# Nanobody variants against a Cryobacterium thioredoxin family protein

The target was a thioredoxin family protein from Cryobacterium, and its sequence here may represent a single domain. The site comprised one face of a helix, the loop leading into it and the neighbouring strands. All structures and binding outcomes described here were computed, and none was measured in an experiment.

Target sequence: MTTIELLYIAGCPNSVQALIRLQRAVDNTMHSNTVITSTLIDSAETAGQVLFAGSPTILVDGVDLFPSDGRTSDLACRIYVTPNGMAGAPTQEQIEAALAAHG

Starting nanobody (VHH) sequence: QVQLQESGGGLVQPGGSLRLSCAASGFTFSNHDMYWVRQAPEKGLEWVSTIISRTGTTYYKDSVKGRFTVSRDNAKNTLYLQMNSLKPEDAAQYYCAKILGGAGGDRADLLSRGQGTQVTVSS

Folding the sequences together gives this model.
Amino acid sequence: MTTIELLYIAGCPNSVQALIRLQRAVDNTMHSNTVITSTLIDSAETAGQVLFAGSPTILVDGVDLFPSDGRTSDLACRIYVTPNGMAGAPTQEQIEAALAAHG
Amino acid sequence: QVQLQESGGGLVQPGGSLRLSCAASGFTFSNHDMYWVRQAPEKGLEWVSTIISRTGTTYYKDSVKGRFTVSRDNAKNTLYLQMNSLKPEDAAQYYCAKILGGAGGDRADLLSRGQGTQVTVSS
């Protein structure tokens, strides 16, 4: 059982785009026994209880799919480096590559 | 139970306008960021617009900026999408959505959305 969790906050516009990309990436790379959930982070206390690095964070089995040195309890929007520049979510292709390497 | 019901779609010519509505029930509408997404035939779901509950700030996919306007009426539990200057590439089934929080089941139900409303653009 692989557990994938999208952590997000209210107020970051990229959460649905990230969720759509994540769902497609999982459909393209994983065959079965995968559970995807979304979790609203609504307090600094809750952010401190999980491996949150800004919204959105994607965890696979509790580990950040895009490791960074920026774990935070702050309720903030996250910036990703993509082939097309800085963005508020990773590309579908980045997620697919990261999922394949995780496994 | 979260319920979302889209309406207002139809057939328009390029350059025409439509106003979509989304009636919401089963949750505290005013506390939730809301989204418009769309799906063209044989294509994946595509994000269109976001409206933030706390600030009312709106965000748009680049290809619709300046043409589409999302708004909400919290007293009526209703989300709107005003679509102007419609193009053939805007033709799709349109859904309003919220993110389904908490421990989910199968991955197919990560967004709560209705049955959608069809927008068709043809000359």

Residues were numbered sequentially along each chain, without an antibody numbering scheme. In the starting model, the binder's CDR1 and CDR2 met the target loop at Gly11 and Pro13, while framework residues lay against the helix near Val16 and Ile20. CDR3 spanned that helix and the target strand running from Ile36 to Ser38. Each design was made from, and compared with, the best sequence so far, termed the reference.

## 1. Y35N

The CDR1 mutation Y35N improved predicted binding and was carried forward. Asn35 lay against target Val16, as the tyrosine had. Nearby, binder Ile52 gained contact with target Pro13, while binder Thr50 lost its hydrogen bond to the backbone of that proline. The smaller side chain may have let CDR2 settle differently against the target loop.

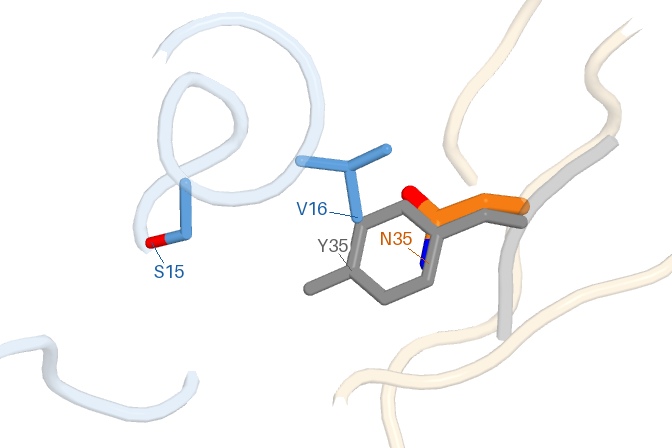
Y35N beside target Ser15 and Val16, with the old side chain in gray, the new one in orange and target residues in blue. Throughout, dashed lines are the polar contacts of just the one model drawn; some don't hold up in repeat predictions, and the text doesn't count them.

## 2. L111Y

With L111Y in CDR3, predicted affinity fell sharply. Leu111 had rested on Val16 and Leu19 of the target helix, and the variant could not be placed reliably on the target. A large ring with a polar tip probably fitted this aliphatic patch poorly.

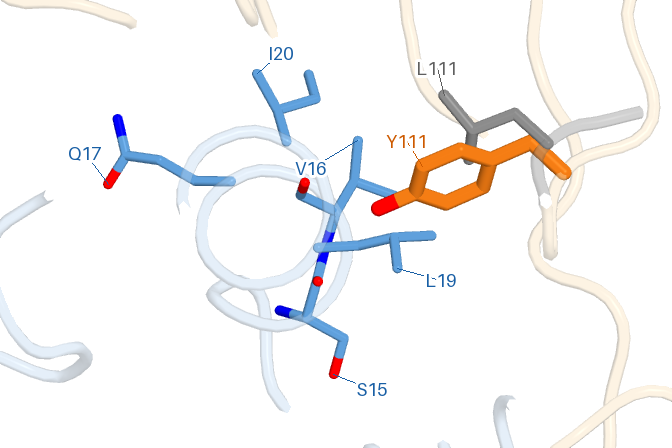
L111Y superimposed on the earlier design's pose, with target Ser15, Val16, Gln17, Leu19 and Ile20.

## 3. I52Y

Introducing I52Y into CDR2 greatly reduced predicted binding. The isoleucine had contacted target Gly11 and Pro13, and no dependable arrangement of the complex emerged with tyrosine. A compact side chain may suit this close approach to the loop backbone better than an aromatic ring.

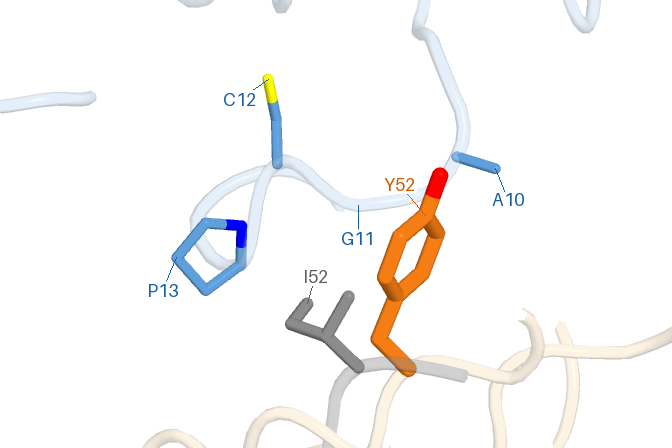
I52Y beside the target loop from Ala10 to Pro13.

## 4. L100Y

Predicted binding was essentially unchanged by L100Y in CDR3, and the reference kept leucine. Both residues hydrogen-bonded to target Ser38 through their own backbone. Because that interaction did not involve the binder side chain, it plausibly left room for a different one.

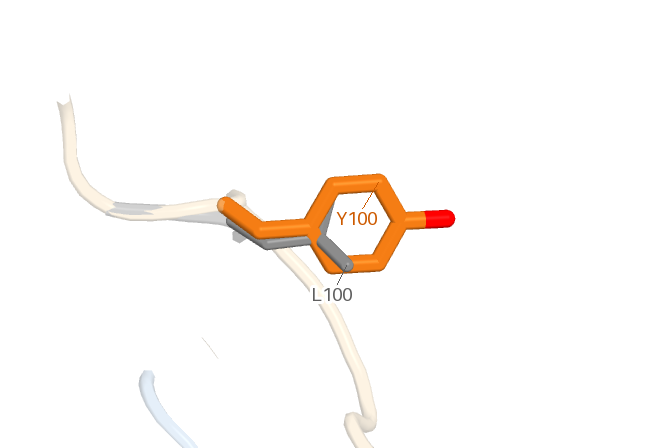
L100Y, with no target residue near enough to be drawn.

## 5. I99V

The CDR3 mutation I99V caused a large fall in predicted affinity. Ile99 had touched Tyr8 on a target strand and Ser15, Val16 and Leu19 on the helix, whereas the valine variant had no well-defined binding mode. Valine is also branched and hydrophobic but has one carbon fewer, suggesting that the full reach of isoleucine was needed to fill this space.

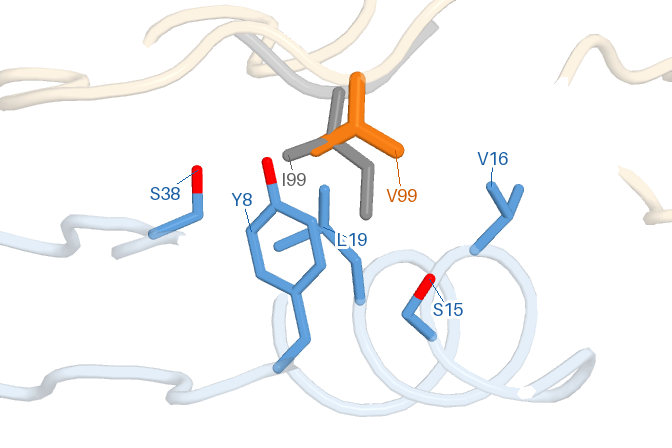
I99V among target Tyr8, Ser15, Val16, Leu19 and Ser38.

## 6. G105L

Predicted binding was much reduced by G105L in CDR3. Gly105 had only grazed target Val35 and Ile36, and the position of the mutated binder was uncertain. Such light contacts did not explain the loss, although leucine may have crowded the strand or disturbed the shape of CDR3.

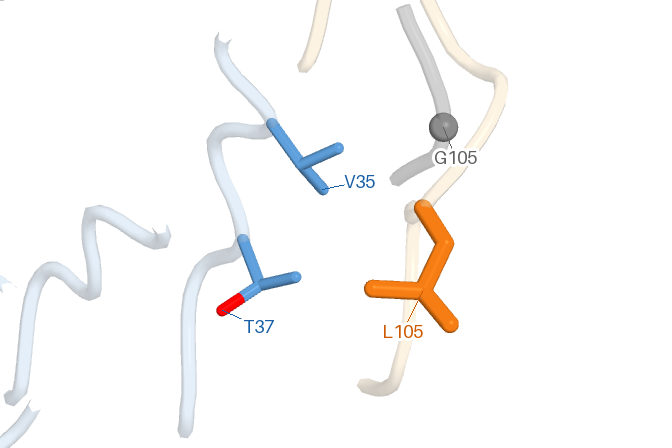
G105L near target Val35 and Thr37.

## 7. A103T

A103T, also in CDR3, left predicted affinity about the same and was not retained. Alanine had scarcely reached target Thr37, whereas threonine packed against it. The added contact brought no evident benefit, perhaps because partly burying a hydroxyl group offset the extra packing.

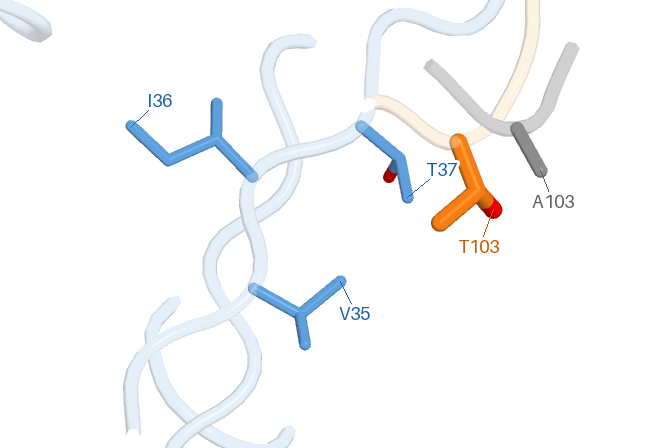
A103T alongside target Val35, Ile36 and Thr37.

## 8. L111D

Predicted affinity fell steeply with L111D. The variant gave no trustworthy complex to compare with the packing of Leu111 on target Val16 and Leu19. Aspartate would bring a charge onto a nonpolar surface. Together with L111Y, this suggested a preference for an aliphatic residue of about leucine's size.

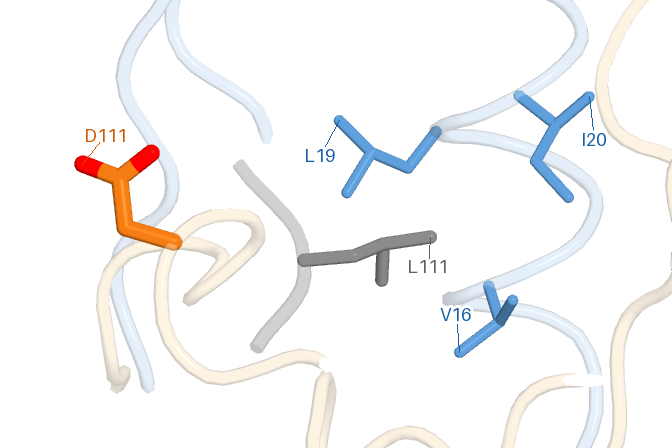
L111D superimposed on the earlier design's pose, with target Val16, Leu19 and Ile20.

## 9. Y59M

In CDR2, Y59M strongly reduced predicted binding. Tyr59 had lain against target Pro13, and the methionine variant could not be positioned with confidence. Aromatic rings often stack favourably on proline, and a flexible methionine probably could not supply the same flat surface.

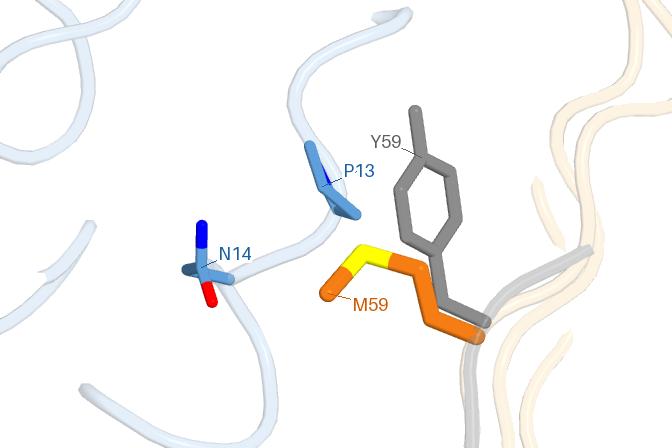
Y59M next to target Pro13 and Asn14.

## 10. L110R

The design carrying L110R in CDR3 had far lower predicted affinity than the reference. Leu110 had bridged Leu19 on the target helix and Ile36 and Thr37 on the strand. No reliable interface was obtained with arginine, whose length and positive charge were probably ill suited to this largely hydrophobic junction.

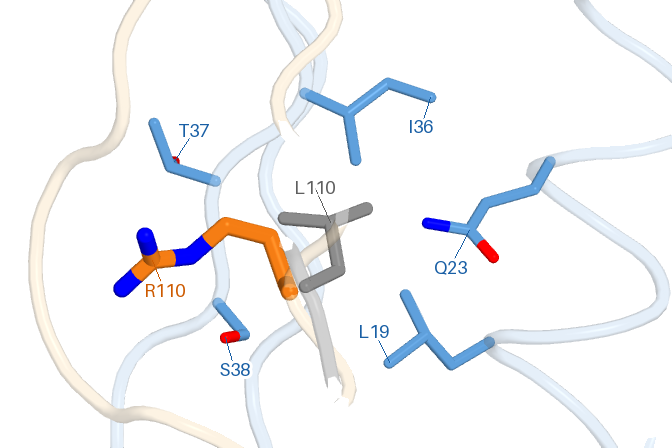
L110R with target Leu19, Gln23, Ile36, Thr37 and Ser38.

## 11. L110I

L110I reduced predicted binding by a wide margin. Although isoleucine matches leucine in volume and hydrophobic character, the packing on target Leu19, Ile36 and Thr37 gave way to an uncertain binding mode. Shape therefore appeared to matter, since isoleucine branches closer to the backbone and may not fit the same recess.

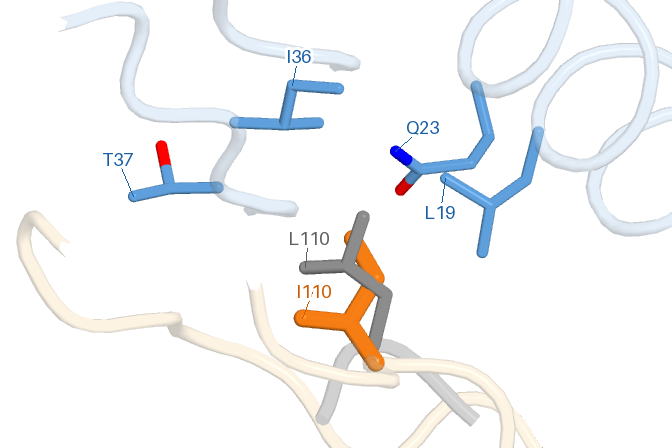
L110I with target Leu19, Gln23, Ile36 and Thr37.

## 12. L110D

With L110D, predicted affinity dropped heavily. Aspartate branches at the same point as leucine but would place a carboxylate between target Leu19 and Ile36, and the modelled complex was unreliable. The three substitutions together implied that this position needed both the shape and the nonpolar character of leucine.

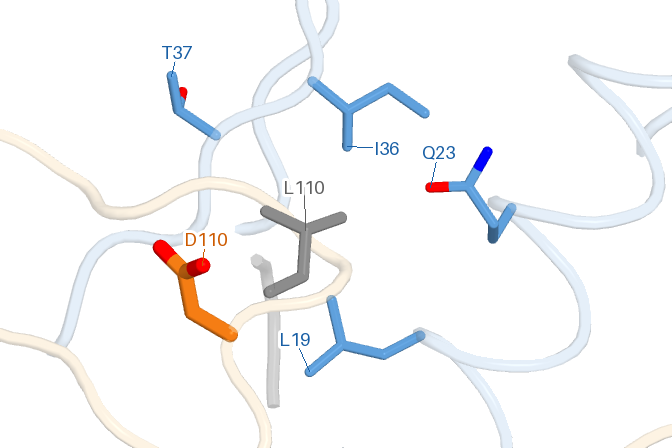
L110D with target Leu19, Gln23, Ile36 and Thr37.

## 13. R107I

Predicted affinity rose with R107I in CDR3, which joined Y35N in the reference. Arg107 had contacted target Ile36 and formed a salt bridge with target Asp27. Isoleucine instead packed against Leu19 and Gln23 of the helix, keeping the hydrogen bond from its own backbone to Gln23. Elsewhere, binder Ala103 gained contact with target Thr37, and binder Leu111 lost contact with target Leu19. Nonpolar coverage of the helix apparently outweighed the salt bridge, an interaction that often contributes little when exposed to water.

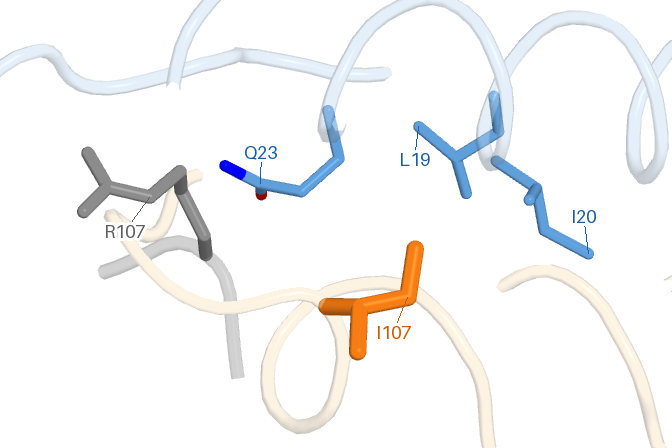
R107I with target Leu19, Ile20 and Gln23, the earlier binder superimposed on the variant's pose.

## 14. G105S

G105S improved predicted binding and was incorporated into the reference. The glycine had made only marginal contact with target Gln23, Thr34 and Val35. Ser105 rested against target Asn33 and formed a hydrogen bond from its backbone to target Gln23. Given the earlier loss with leucine, this position seemed to accept a small polar side chain more readily than a bulky hydrophobic one, although the two were tested in different references.

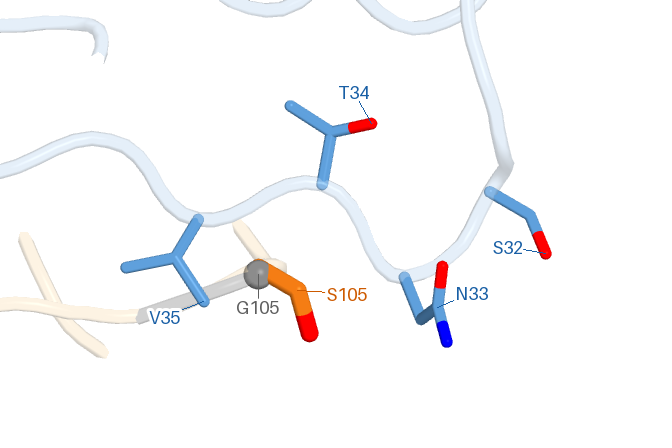
G105S beside the target loop from Ser32 to Val35.

## 15. Y59W

Predicted binding was reduced by Y59W, so tyrosine was kept. Tryptophan still lay on target Pro13, and binder Thr50 regained its hydrogen bond to the Pro13 backbone, so the contacts alone did not account for the decline. The loss was milder than with methionine, consistent with a site that preferred an aromatic ring of tyrosine's dimensions.

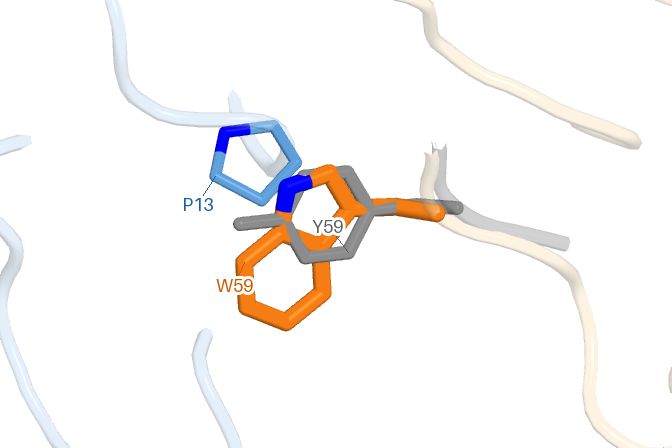
Y59W against target Pro13.

## 16. G101S

The CDR3 mutation G101S raised predicted affinity, and this design became the reference. Gly101 had merely brushed target Tyr8 and Ser38. Serine formed hydrogen bonds to target Tyr8 and to the backbone of target Leu40. Its small hydroxyl-bearing side chain probably tied CDR3 to the strands without displacing neighbouring contacts.

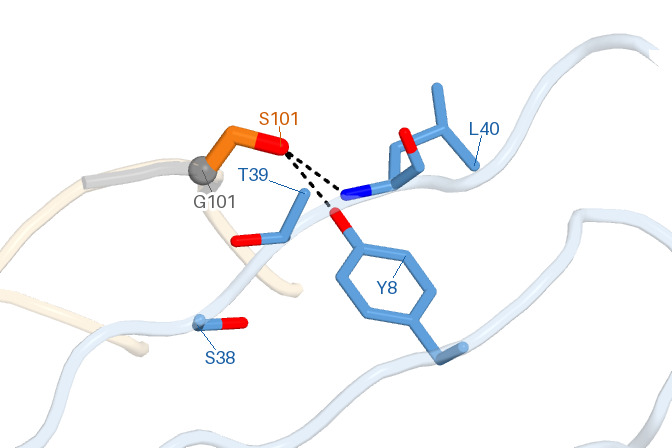
G101S with target Tyr8, Ser38, Thr39 and Leu40.

## 17. I52Y

When I52Y was made in the updated reference, predicted affinity fell substantially. This time the complex could be interpreted: tyrosine kept the contacts of isoleucine with target Gly11 and Pro13, added one with Cys12 and hydrogen-bonded to the Gly11 backbone. These additions did not explain the outcome. A large loss in both backgrounds suggested that accommodating the ring carried a steric or conformational cost.

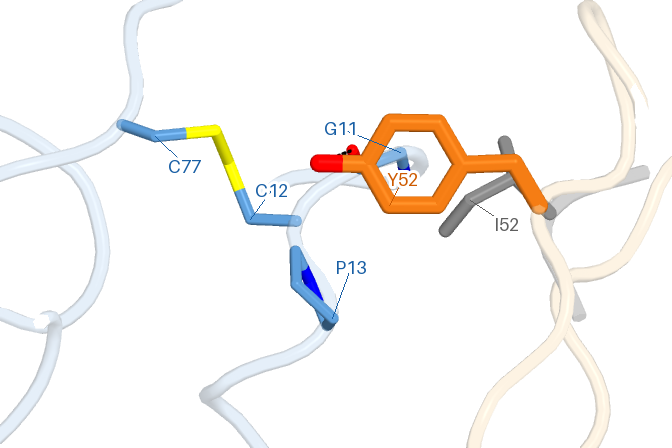
I52Y with target Gly11, Cys12, Pro13 and Cys77.

## 18. D33H

D33H in CDR1 severely reduced predicted binding and was not kept. Asp33 had hydrogen-bonded to the backbone of target Gly11, whereas histidine bonded to the backbone of target Ala10 and packed against that residue. Binder Thr50 also gained a hydrogen bond to the target Pro13 backbone, and binder Ile52 reached target Cys12. Carboxylates are good acceptors for backbone amides, and the new contacts may not have compensated for losing the original bond.

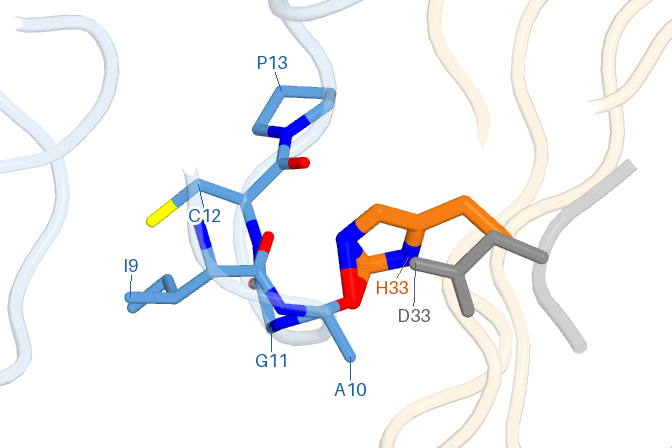
D33H beside target residues Ile9 to Pro13.

## Final design and preferences of the site

The best design was design 16, which carried Y35N/G101S/G105S/R107I. Its predicted binding was greatly improved over that of the starting nanobody, and its interface was modelled with confidence.

Final sequence: QVQLQESGGGLVQPGGSLRLSCAASGFTFSNHDMNWVRQAPEKGLEWVSTIISRTGTTYYKDSVKGRFTVSRDNAKNTLYLQMNSLKPEDAAQYYCAKILSGAGSDIADLLSRGQGTQVTVSS

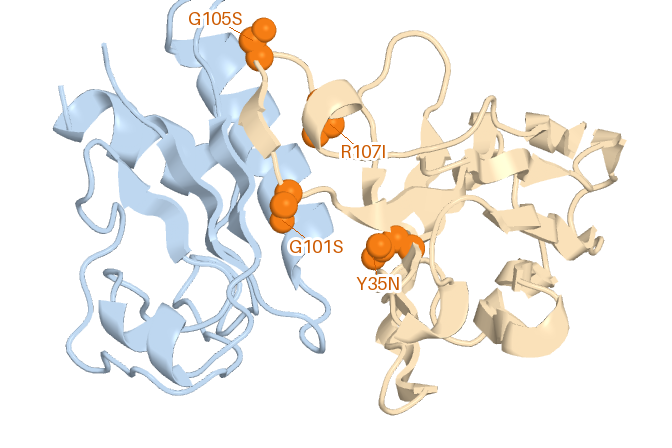
The final complex, with the target in pale blue, the binder in pale orange and side chains that differ from the start as orange spheres.

Over the target helix and adjacent strands, the predictions favoured closely fitted aliphatic side chains. Binder Ile99, Ile107, Leu110 and Leu111 together covered target Tyr8, Val16, Leu19 and Ile36, with framework Leu45 and Trp47 extending the contact along the helix. Charge at binder positions 107, 110 and 111 was disfavoured, as was tyrosine at 111, and even the conservative I99V and L110I were costly. At position 35, asparagine was preferred to tyrosine beside target Val16.

Along the target strand, binder Leu100, Gly102 and Gly104 made hydrogen bonds through their backbones, and the larger side chains tried at 100 and 103 made little difference. Serine was preferred to glycine at 101 and 105, where new hydrogen bonds appeared, while leucine at 105 was disfavoured.

At the target's Gly11 to Pro13 loop, the predictions favoured binder Asp33 as a partner for the backbone, compact Ile52 for packing and the Tyr59 ring against the proline. They argued against methionine at 59 and against the larger residues tried at all three positions, even where these added contacts.